# Tuning an antibody against a Pseudomonas NIPSNAP protein

The target is a NIPSNAP family protein from Pseudomonas, possibly a single domain of it. The binder, an antibody Fv, sits on a mostly helical site that mixes charged and hydrophobic side chains.

Target: MITCHVRYIIDPYQLDAFERYARAWIPVVTKMGGQHHGYFLPAEGANNVAYCLFSFSSFADYERYRQETAVDPECVRLVEDASELKFIVSYERSFLRPLLG

Starting design: VH: EVQLQQSGAELVRPGALVKLSCKASGFDIKHRSIHWVKQRPEQGLEWIGRIFALFEFIIYDPKFQGKASITADTSSNTAYLQLSSLTSEDTAVYYCARDVRKKKPFNIAYWGQGTSVTVSS VL: DIQMTQSPASLSVSVGETVTITCRASENINNRLAWYQQKQGKSPQLLVYAASNLADGVPSRFSGSGSGTQYSLKINSLQSEDFGNYYCQHNKKGSLMTFGGGTKLEIK

A model of the two together, with the target as the first chain:
Amino acid sequence: MITCHVRYIIDPYQLDAFERYARAWIPVVTKMGGQHHGYFLPAEGANNVAYCLFSFSSFADYERYRQETAVDPECVRLVEDASELKFIVSYERSFLRPLLG
Amino acid sequence: EVQLQQSGAELVRPGALVKLSCKASGFDIKHRSIHWVKQRPEQGLEWIGRIFALFEFIIYDPKFQGKASITADTSSNTAYLQLSSLTSEDTAVYYCARDVRKKKPFNIAYWGQGTSVTVSS
Amino acid sequence: DIQMTQSPASLSVSVGETVTITCRASENINNRLAWYQQKQGKSPQLLVYAASNLADGVPSRFSGSGSGTQYSLKINSLQSEDFGNYYCQHNKKGSLMTFGGGTKLEIK
Repeated sequence: MITCHVRYIIDPYQLDAFERYARAWIPVVTKMGGQHHGYFLPAEGANNVAYCLFSFSSFADYERYRQETAVDPECVRLVEDASELKFIVSYERSFLRPLLG
Repeated sequence: EVQLQQSGAELVRPGALVKLSCKASGFDIKHRSIHWVKQRPEQGLEWIGRIFALFEFIIYDPKFQGKASITADTSSNTAYLQLSSLTSEDTAVYYCARDVRKKKPFNIAYWGQGTSVTVSS
Repeated sequence: DIQMTQSPASLSVSVGETVTITCRASENINNRLAWYQQKQGKSPQLLVYAASNLADGVPSRFSGSGSGTQYSLKINSLQSEDFGNYYCQHNKKGSLMTFGGGTKLEIK
């Protein structure tokens, strides 16, 4: 099992847009065989940093997920609209071995 | 069959507000982008913006920020374009349109018949 | 923002002639270019997408070509129904859609 950790730098004045973006991805990950562990939005401290964690059984399953979202019209539009609205400034992905109790 | 049926012609006064409708049939607007395009008399086409109702994302050309408001009602399968503070520059035909994705990025492929808006004193 | 420069602005030609309309983008648009035809009093109709692919129902006398920043629409053996306005449009990812200024194709 692998866990994808994403650290987002976001526009703090567009948190509502980021939240709708994030909510859209949760069911997509689940539908494509992953386990979504949630998005974590700014609360205290930095007002422009958010985190996301989700897991797949293997890197092969993660790669399949990436391939499917790259051709799904709704996922493609979601990514294009995020790019046009610019509520995500940058992000970093890390792949981790999970230790969940 | 994909169709976009637009509301009828509007004759309005300067400073007024108008709301144009675009009723879709043959597809669910919740899952497709609806575009709005302006064409002034004897002029070219201007892209106003688009809405993707599923995620409530609305994108405008900066020239239309504050002038245009794009909304959708997914229960009635209808998109709307609202134009505020009308001037003679807003006299135009307004088209709604749907895109498709064939091979590359989305392309506008299905157009409504247009709604004529005339702003007169 | 990507500017689309379309030429010529108008063209007077006879039925049976061959016509070429050009469109120049201010930057590489990676073949993400469409052509539209608008006949008088009608809505625009998609002719070409992705620079060179004909939309369904478009006659084979139409063809699109080009790459990078320069694109063309060619009409062979022009028919009486081909007169009207033609517009190019880019749809490059990460940029707002823009139309070219148009080309009016008139009977000579």

Structures and outcomes here are all computed, not measured. Numbering runs sequentially along each chain; binder residues are marked VH or VL, and unmarked ones belong to the target. Each variant is built on and compared with the reference, the best design so far.

## VL L96->K

Q: VL L96, in CDR-L3, has no steady target contact. Would you expect lysine to help engagement?

A: No, predicted engagement seems unaffected. The lysine only grazes E84, probably too loosely for the opposite charges to matter. The reference stays.

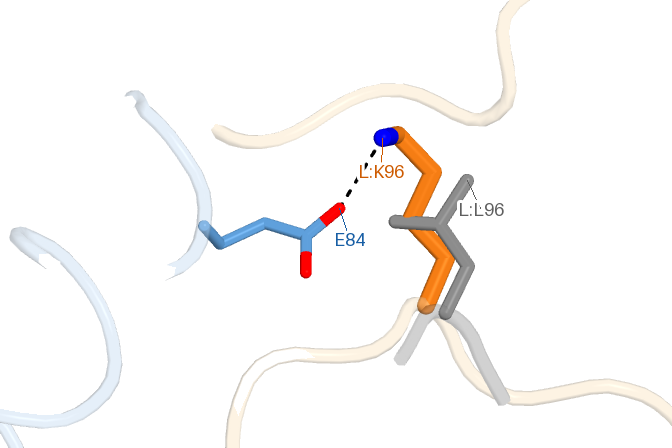
VL L96->K near E84, with the old side chain gray, the new one orange and target residues blue. The close-ups each come from a single predicted structure, whose polar contacts are dashed; the text follows the consensus of the predictions, so the two can differ.

## VH L54->N and I59->E

Q: In CDR-H2, VH L54 rests against E74, and VH I59 against D81 and L85. Does this polar pair enhance binding?

A: No, predicted binding falls sharply, and no reliable pose emerges. Glutamate beside D81 may be repelled, but either substitution could be responsible.

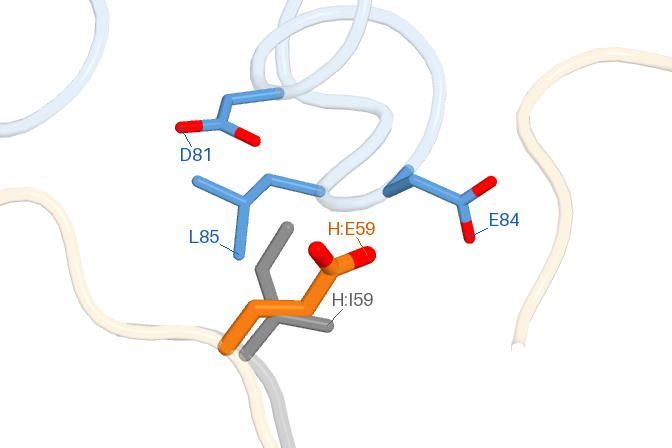
VH I59->E overlaid on the reference pose, with D81, E84 and L85.

## VH D99->K

Q: VH D99, in CDR-H3, forms a salt bridge with R77. In which direction does lysine push binding?

A: Steeply downward, the prediction says, leaving the docking uncertain. Reversing the charge likely turns attraction to R77 into repulsion.

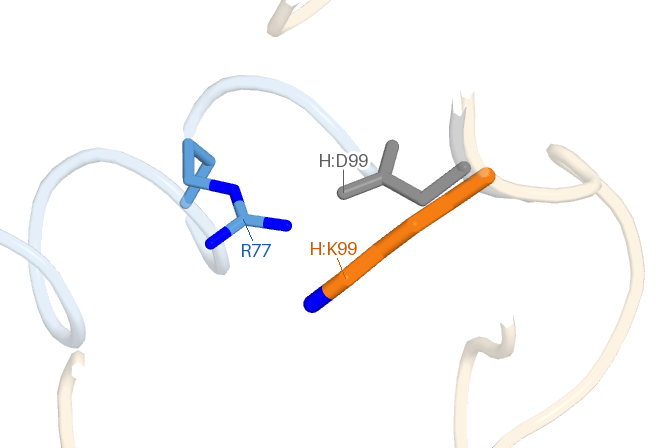
VH D99->K overlaid on the reference pose, with R77.

## VH L54->M

Q: VH L54 leans on E74. Should methionine here be avoided?

A: Yes, predicted binding drops heavily, with no dependable pose. Both side chains are hydrophobic, so leucine's branched shape may matter, though its contact explains little.

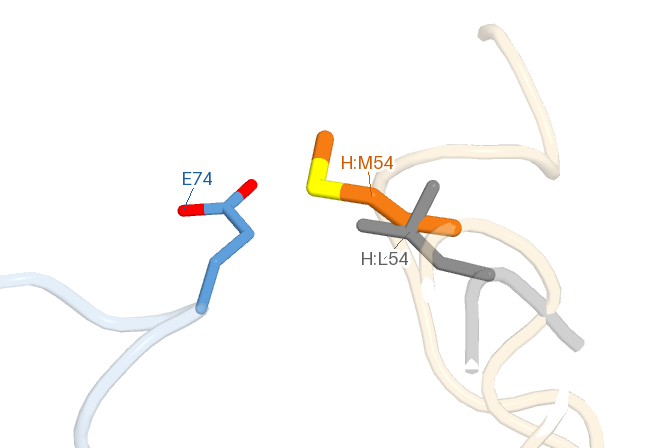
VH L54->M, with E74.

## VH I59->T

Q: VH I59 lies against D81 and L85. True or false: threonine would boost affinity.

A: False; predicted affinity goes far down, and the binder's placement becomes unclear. Threonine, like the earlier glutamate, probably makes a poor partner for hydrophobic L85.

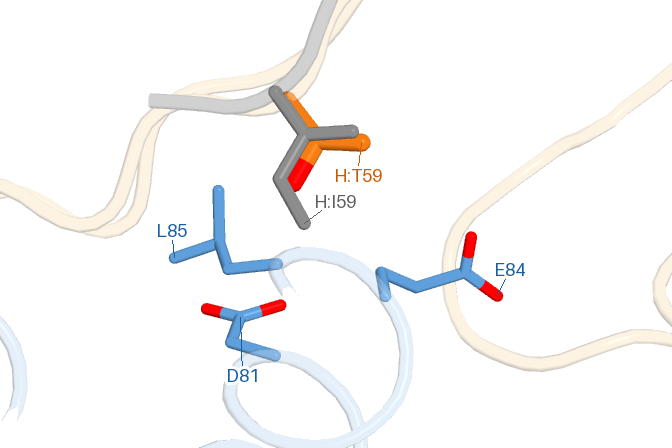
VH I59->T overlaid on the reference pose, with D81, E84 and L85.

## VH S33->I and R50->M

Q: VH S33, in CDR-H1, hydrogen-bonds to R77. VH R50 touches R77 despite their like charges and salt-bridges D81. Would you expect hydrophobic replacements to help?

A: No, they should badly hinder engagement, and the model finds no convincing pose. Neither new side chain can make those polar bonds, and either loss could matter.

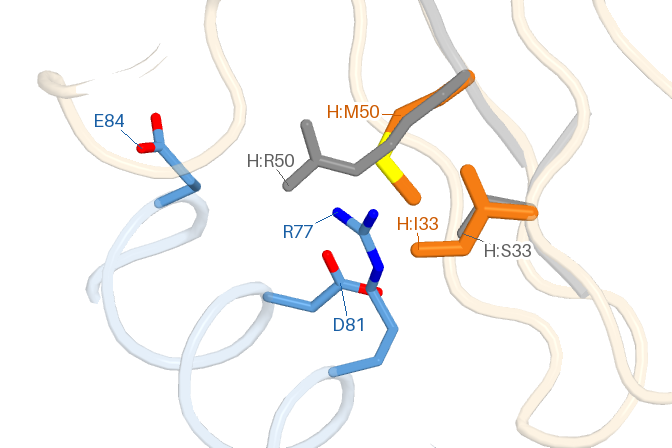
VH S33->I and R50->M overlaid on the reference pose, with R77, D81 and E84.

## VH R101->L

Q: VH R101, in CDR-H3, contacts V76. Does leucine enhance binding?

A: Yes, it enhances predicted binding. Leucine keeps V76 and reaches V71, and these valines likely prefer a hydrophobic neighbor to a charged one. This variant becomes the reference.

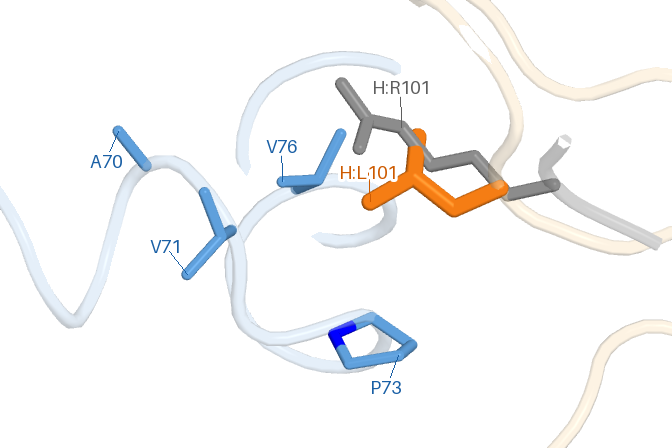
VH R101->L, with A70, V71, P73 and V76.

## VH E56->D and K104->D

Q: VH E56 lies against R20, while VH K104 brushes A70 and V76. In which direction do two aspartates push binding?

A: Sharply downward in the prediction, with no settled pose. The shorter acid may miss R20, or the charge reversal may disturb CDR-H3; the effects cannot be separated.

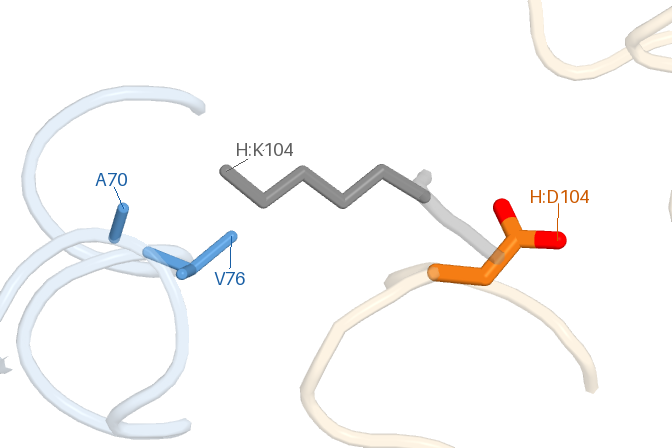
VH K104->D overlaid on the reference pose, with A70 and V76.

## VH S33->A and F55->I

Q: VH S33 hydrogen-bonds to R77, and VH F55 touches A24 and L78. Should this pair of substitutions be avoided?

A: Yes, predicted binding plunges and the pose is unresolved. Alanine lacks the hydroxyl that could hold R77, though the simultaneous loss of the ring leaves the cause open.

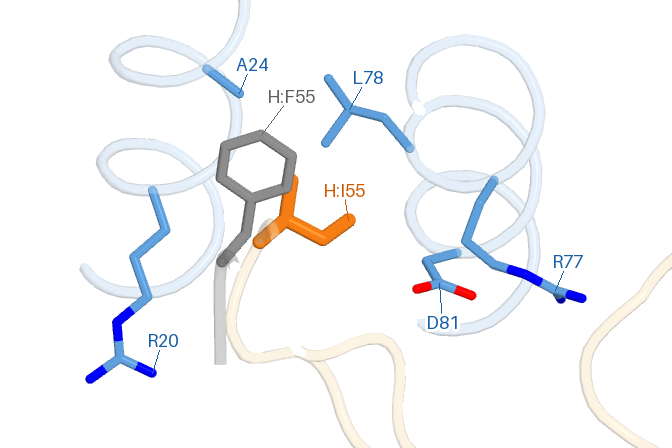
VH F55->I overlaid on the reference pose, with R20, A24, R77, L78 and D81.

## VH F57->H and VL L96->T

Q: VH F57 covers a broad patch including Y21, L78, D81, L85 and F87, while VL L96 now skims E84. True or false: these substitutions would boost affinity.

A: True, predicted affinity goes up. VH H57 hydrogen-bonds to D81 and touches E84 and L85, while VL T96 makes no steady contact. The interface shifts: VH F55 takes over much of the vacated patch, VH R50 gains a salt bridge to E84, and VH H31 loses its hydrogen bond to E74. Histidine plausibly suits this acidic edge, but its contribution is not isolated. Both substitutions enter the reference.

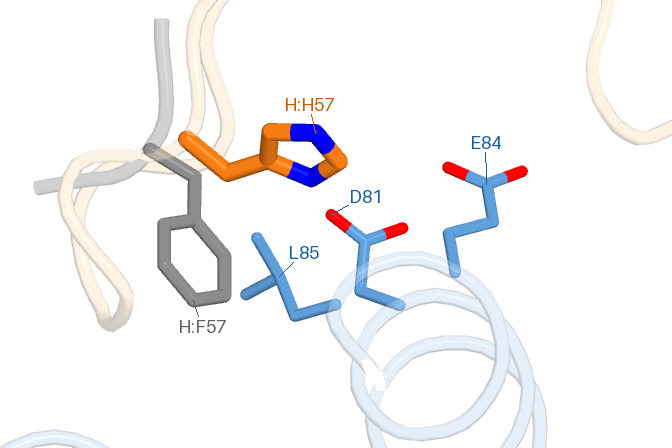
VH F57->H with D81, E84 and L85, the old binder overlaid on the new pose.

## VH S33->A and F55->I on the new reference

Q: VH S33 still bonds to R77, but VH F55 now nestles among residues including Y21, L78, L85 and F87. Would you expect the pair to help here?

A: No, it should strongly hinder engagement, again without a trustworthy pose. The lost hydroxyl and the lost ring both remain suspects.

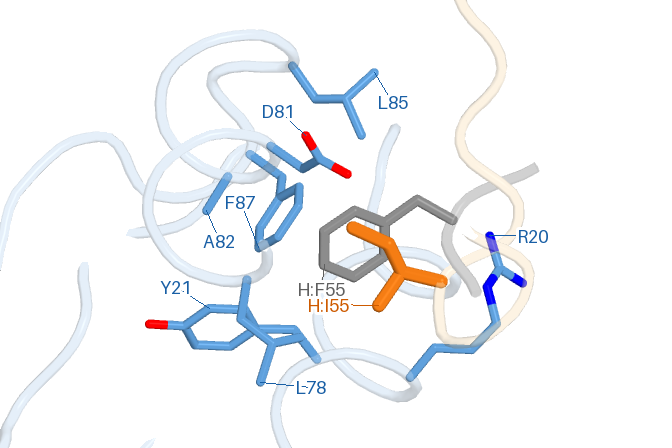
VH F55->I, with R20, Y21, L78, D81, A82, L85 and F87.

## VH I34->M

Q: VH I34, in CDR-H1, has no lasting target contact. Does methionine enhance binding?

A: No, predicted binding is essentially unaltered. Methionine also stays clear of the target, which probably explains the tie. The reference keeps isoleucine.

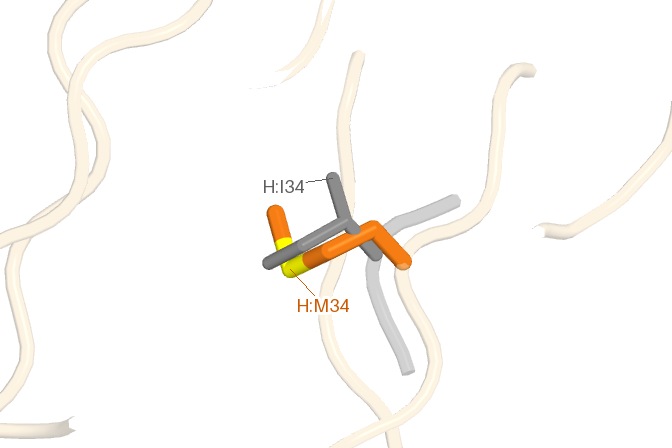
VH I34->M, with no target residue close enough to draw.

## VH S33->D and E56->H

Q: VH S33 bonds to R77, and VH E56 now salt-bridges R20. In which direction do these substitutions push binding?

A: Far downward, by prediction, with no credible docking. Aspartate might seem ideal for R77, but it could crowd the nearby acid VH D99. Histidine probably also gives up the R20 bridge, so blame is unclear.

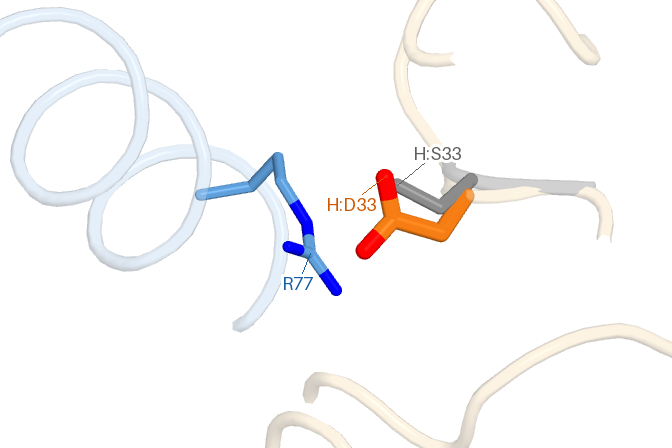
VH S33->D overlaid on the reference pose, with R77.

## VH R50->K and F106->Q

Q: VH R50 salt-bridges D81 and E84, and VH F106 spans P73, V76, R77 and E80. Should this pair be avoided?

A: Yes, predicted binding drops steeply and the arrangement becomes doubtful. Lysine may not bridge both acids as arginine does, and glutamine lacks the ring's broad hydrophobic face. Either could be the cause.

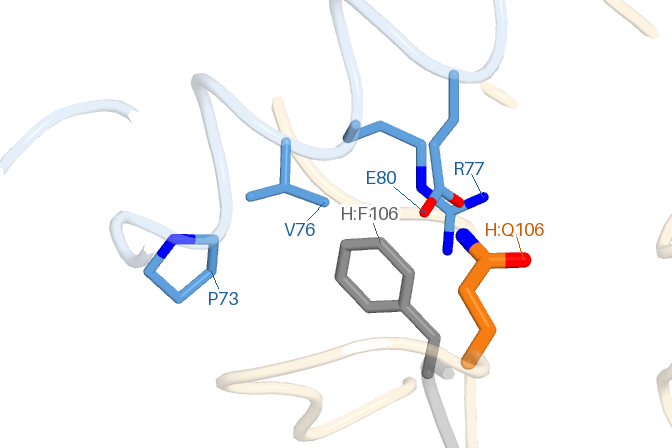
VH F106->Q overlaid on the reference pose, with P73, V76, R77 and E80.

## VH F52->Y

Q: VH F52 presses against R77 and D81. True or false: tyrosine would boost affinity.

A: False; predicted affinity collapses, and no firm pose remains. The only addition is a hydroxyl, which may lack room or a bonding partner.

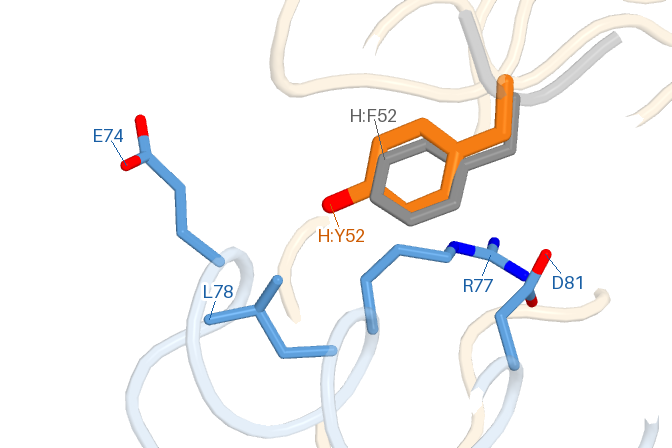
VH F52->Y overlaid on the reference pose, with E74, R77, L78 and D81.

## VH F55->I and P105->L

Q: VH F55 fills the patch around Y21 and L78, while VH P105 has no steady target contact. Would you expect this pair to help?

A: Yes, it should help greatly. VH I55 touches R20 and L78, and its backbone hydrogen-bonds to R20. VH H31 regains its bond to E74 and VH R32 meets P73, though VH R50 loses E84. VH L105 stays off the target, but removing proline might let CDR-H3 settle differently. Neither substitution earns sole credit, and both enter the reference.

Isoleucine is evidently acceptable here, which points toward VH S33->A as the trouble in the earlier pairings.

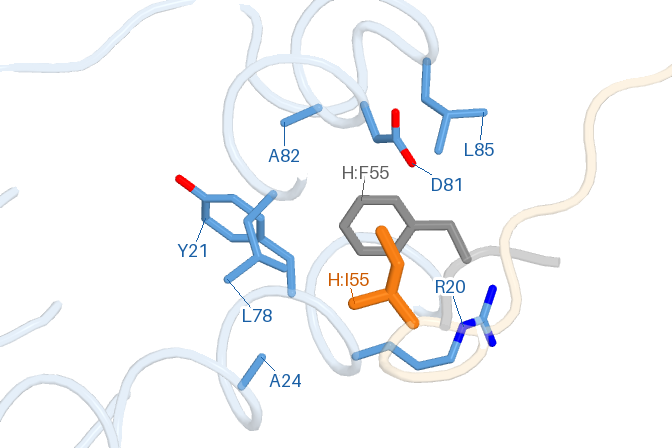
VH F55->I, with R20, Y21, A24, L78, D81, A82 and L85.

## VH I55->Y and H57->K

Q: VH I55 contacts R20 and L78, and VH H57 bonds to D81 beside L85. Do these larger side chains enhance binding?

A: No, predicted binding is much reduced. VH Y55 spreads over a patch including Y21, L85 and F87, and VH K57 salt-bridges D16. Yet the hydrogen bonds from these positions to R20 and D81 vanish, as does that from VH H31 to E74. The new contacts apparently fail to compensate.

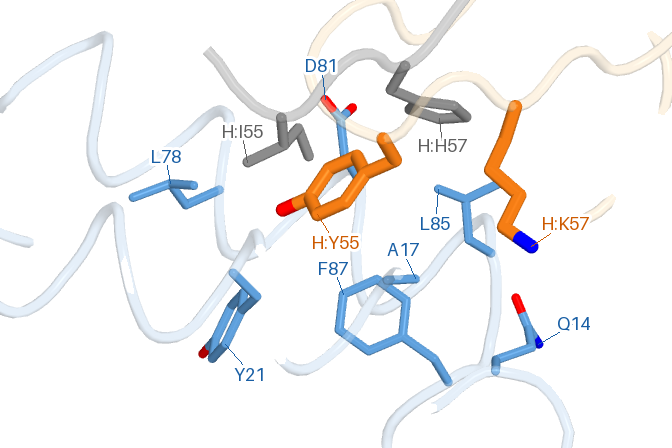
VH I55->Y and H57->K, with Q14, A17, Y21, L78, D81, L85 and F87.

## What this target wants

The best design carries VH F55->I, F57->H, R101->L and P105->L, plus VL L96->T. Its modelled interface is confident, and its predicted binding is far better than the starting design's.

Final design: VH: EVQLQQSGAELVRPGALVKLSCKASGFDIKHRSIHWVKQRPEQGLEWIGRIFALIEHIIYDPKFQGKASITADTSSNTAYLQLSSLTSEDTAVYYCARDVLKKKLFNIAYWGQGTSVTVSS VL: DIQMTQSPASLSVSVGETVTITCRASENINNRLAWYQQKQGKSPQLLVYAASNLADGVPSRFSGSGSGTQYSLKINSLQSEDFGNYYCQHNKKGSTMTFGGGTKLEIK

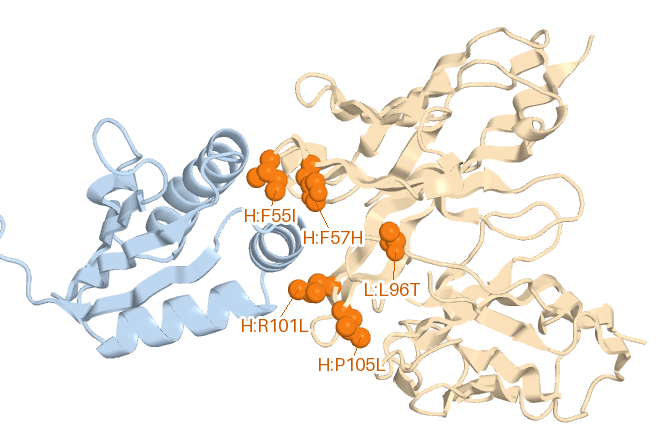
The final complex, with the target pale blue, the binder pale orange and changed side chains as orange spheres.

The predictions favor an interface carried by VH and centered on R77, which meets an acid at VH 99, a small hydroxyl at VH 33 and phenylalanine at VH 52. D81 pairs with VH R50 and H57, and E74 with VH H31.

Around these, they favor hydrophobic side chains: VH L101 and F106 over P73 and V76, VH I55 beside L78, leucine at VH 54 and isoleucine at VH 59. VH E56 stays beside R20. The support for VH 33, 50, 55, 56, 57, 105 and 106 comes only from paired substitutions.

They disfavor reversing the charge at VH 99, making VH 59 polar, and even the mild swaps VH L54->M and F52->Y. VH 34 and VL 96 look more forgiving. Broader contact alone is no guide, since both steps that gave up a large aromatic patch came with better predicted binding.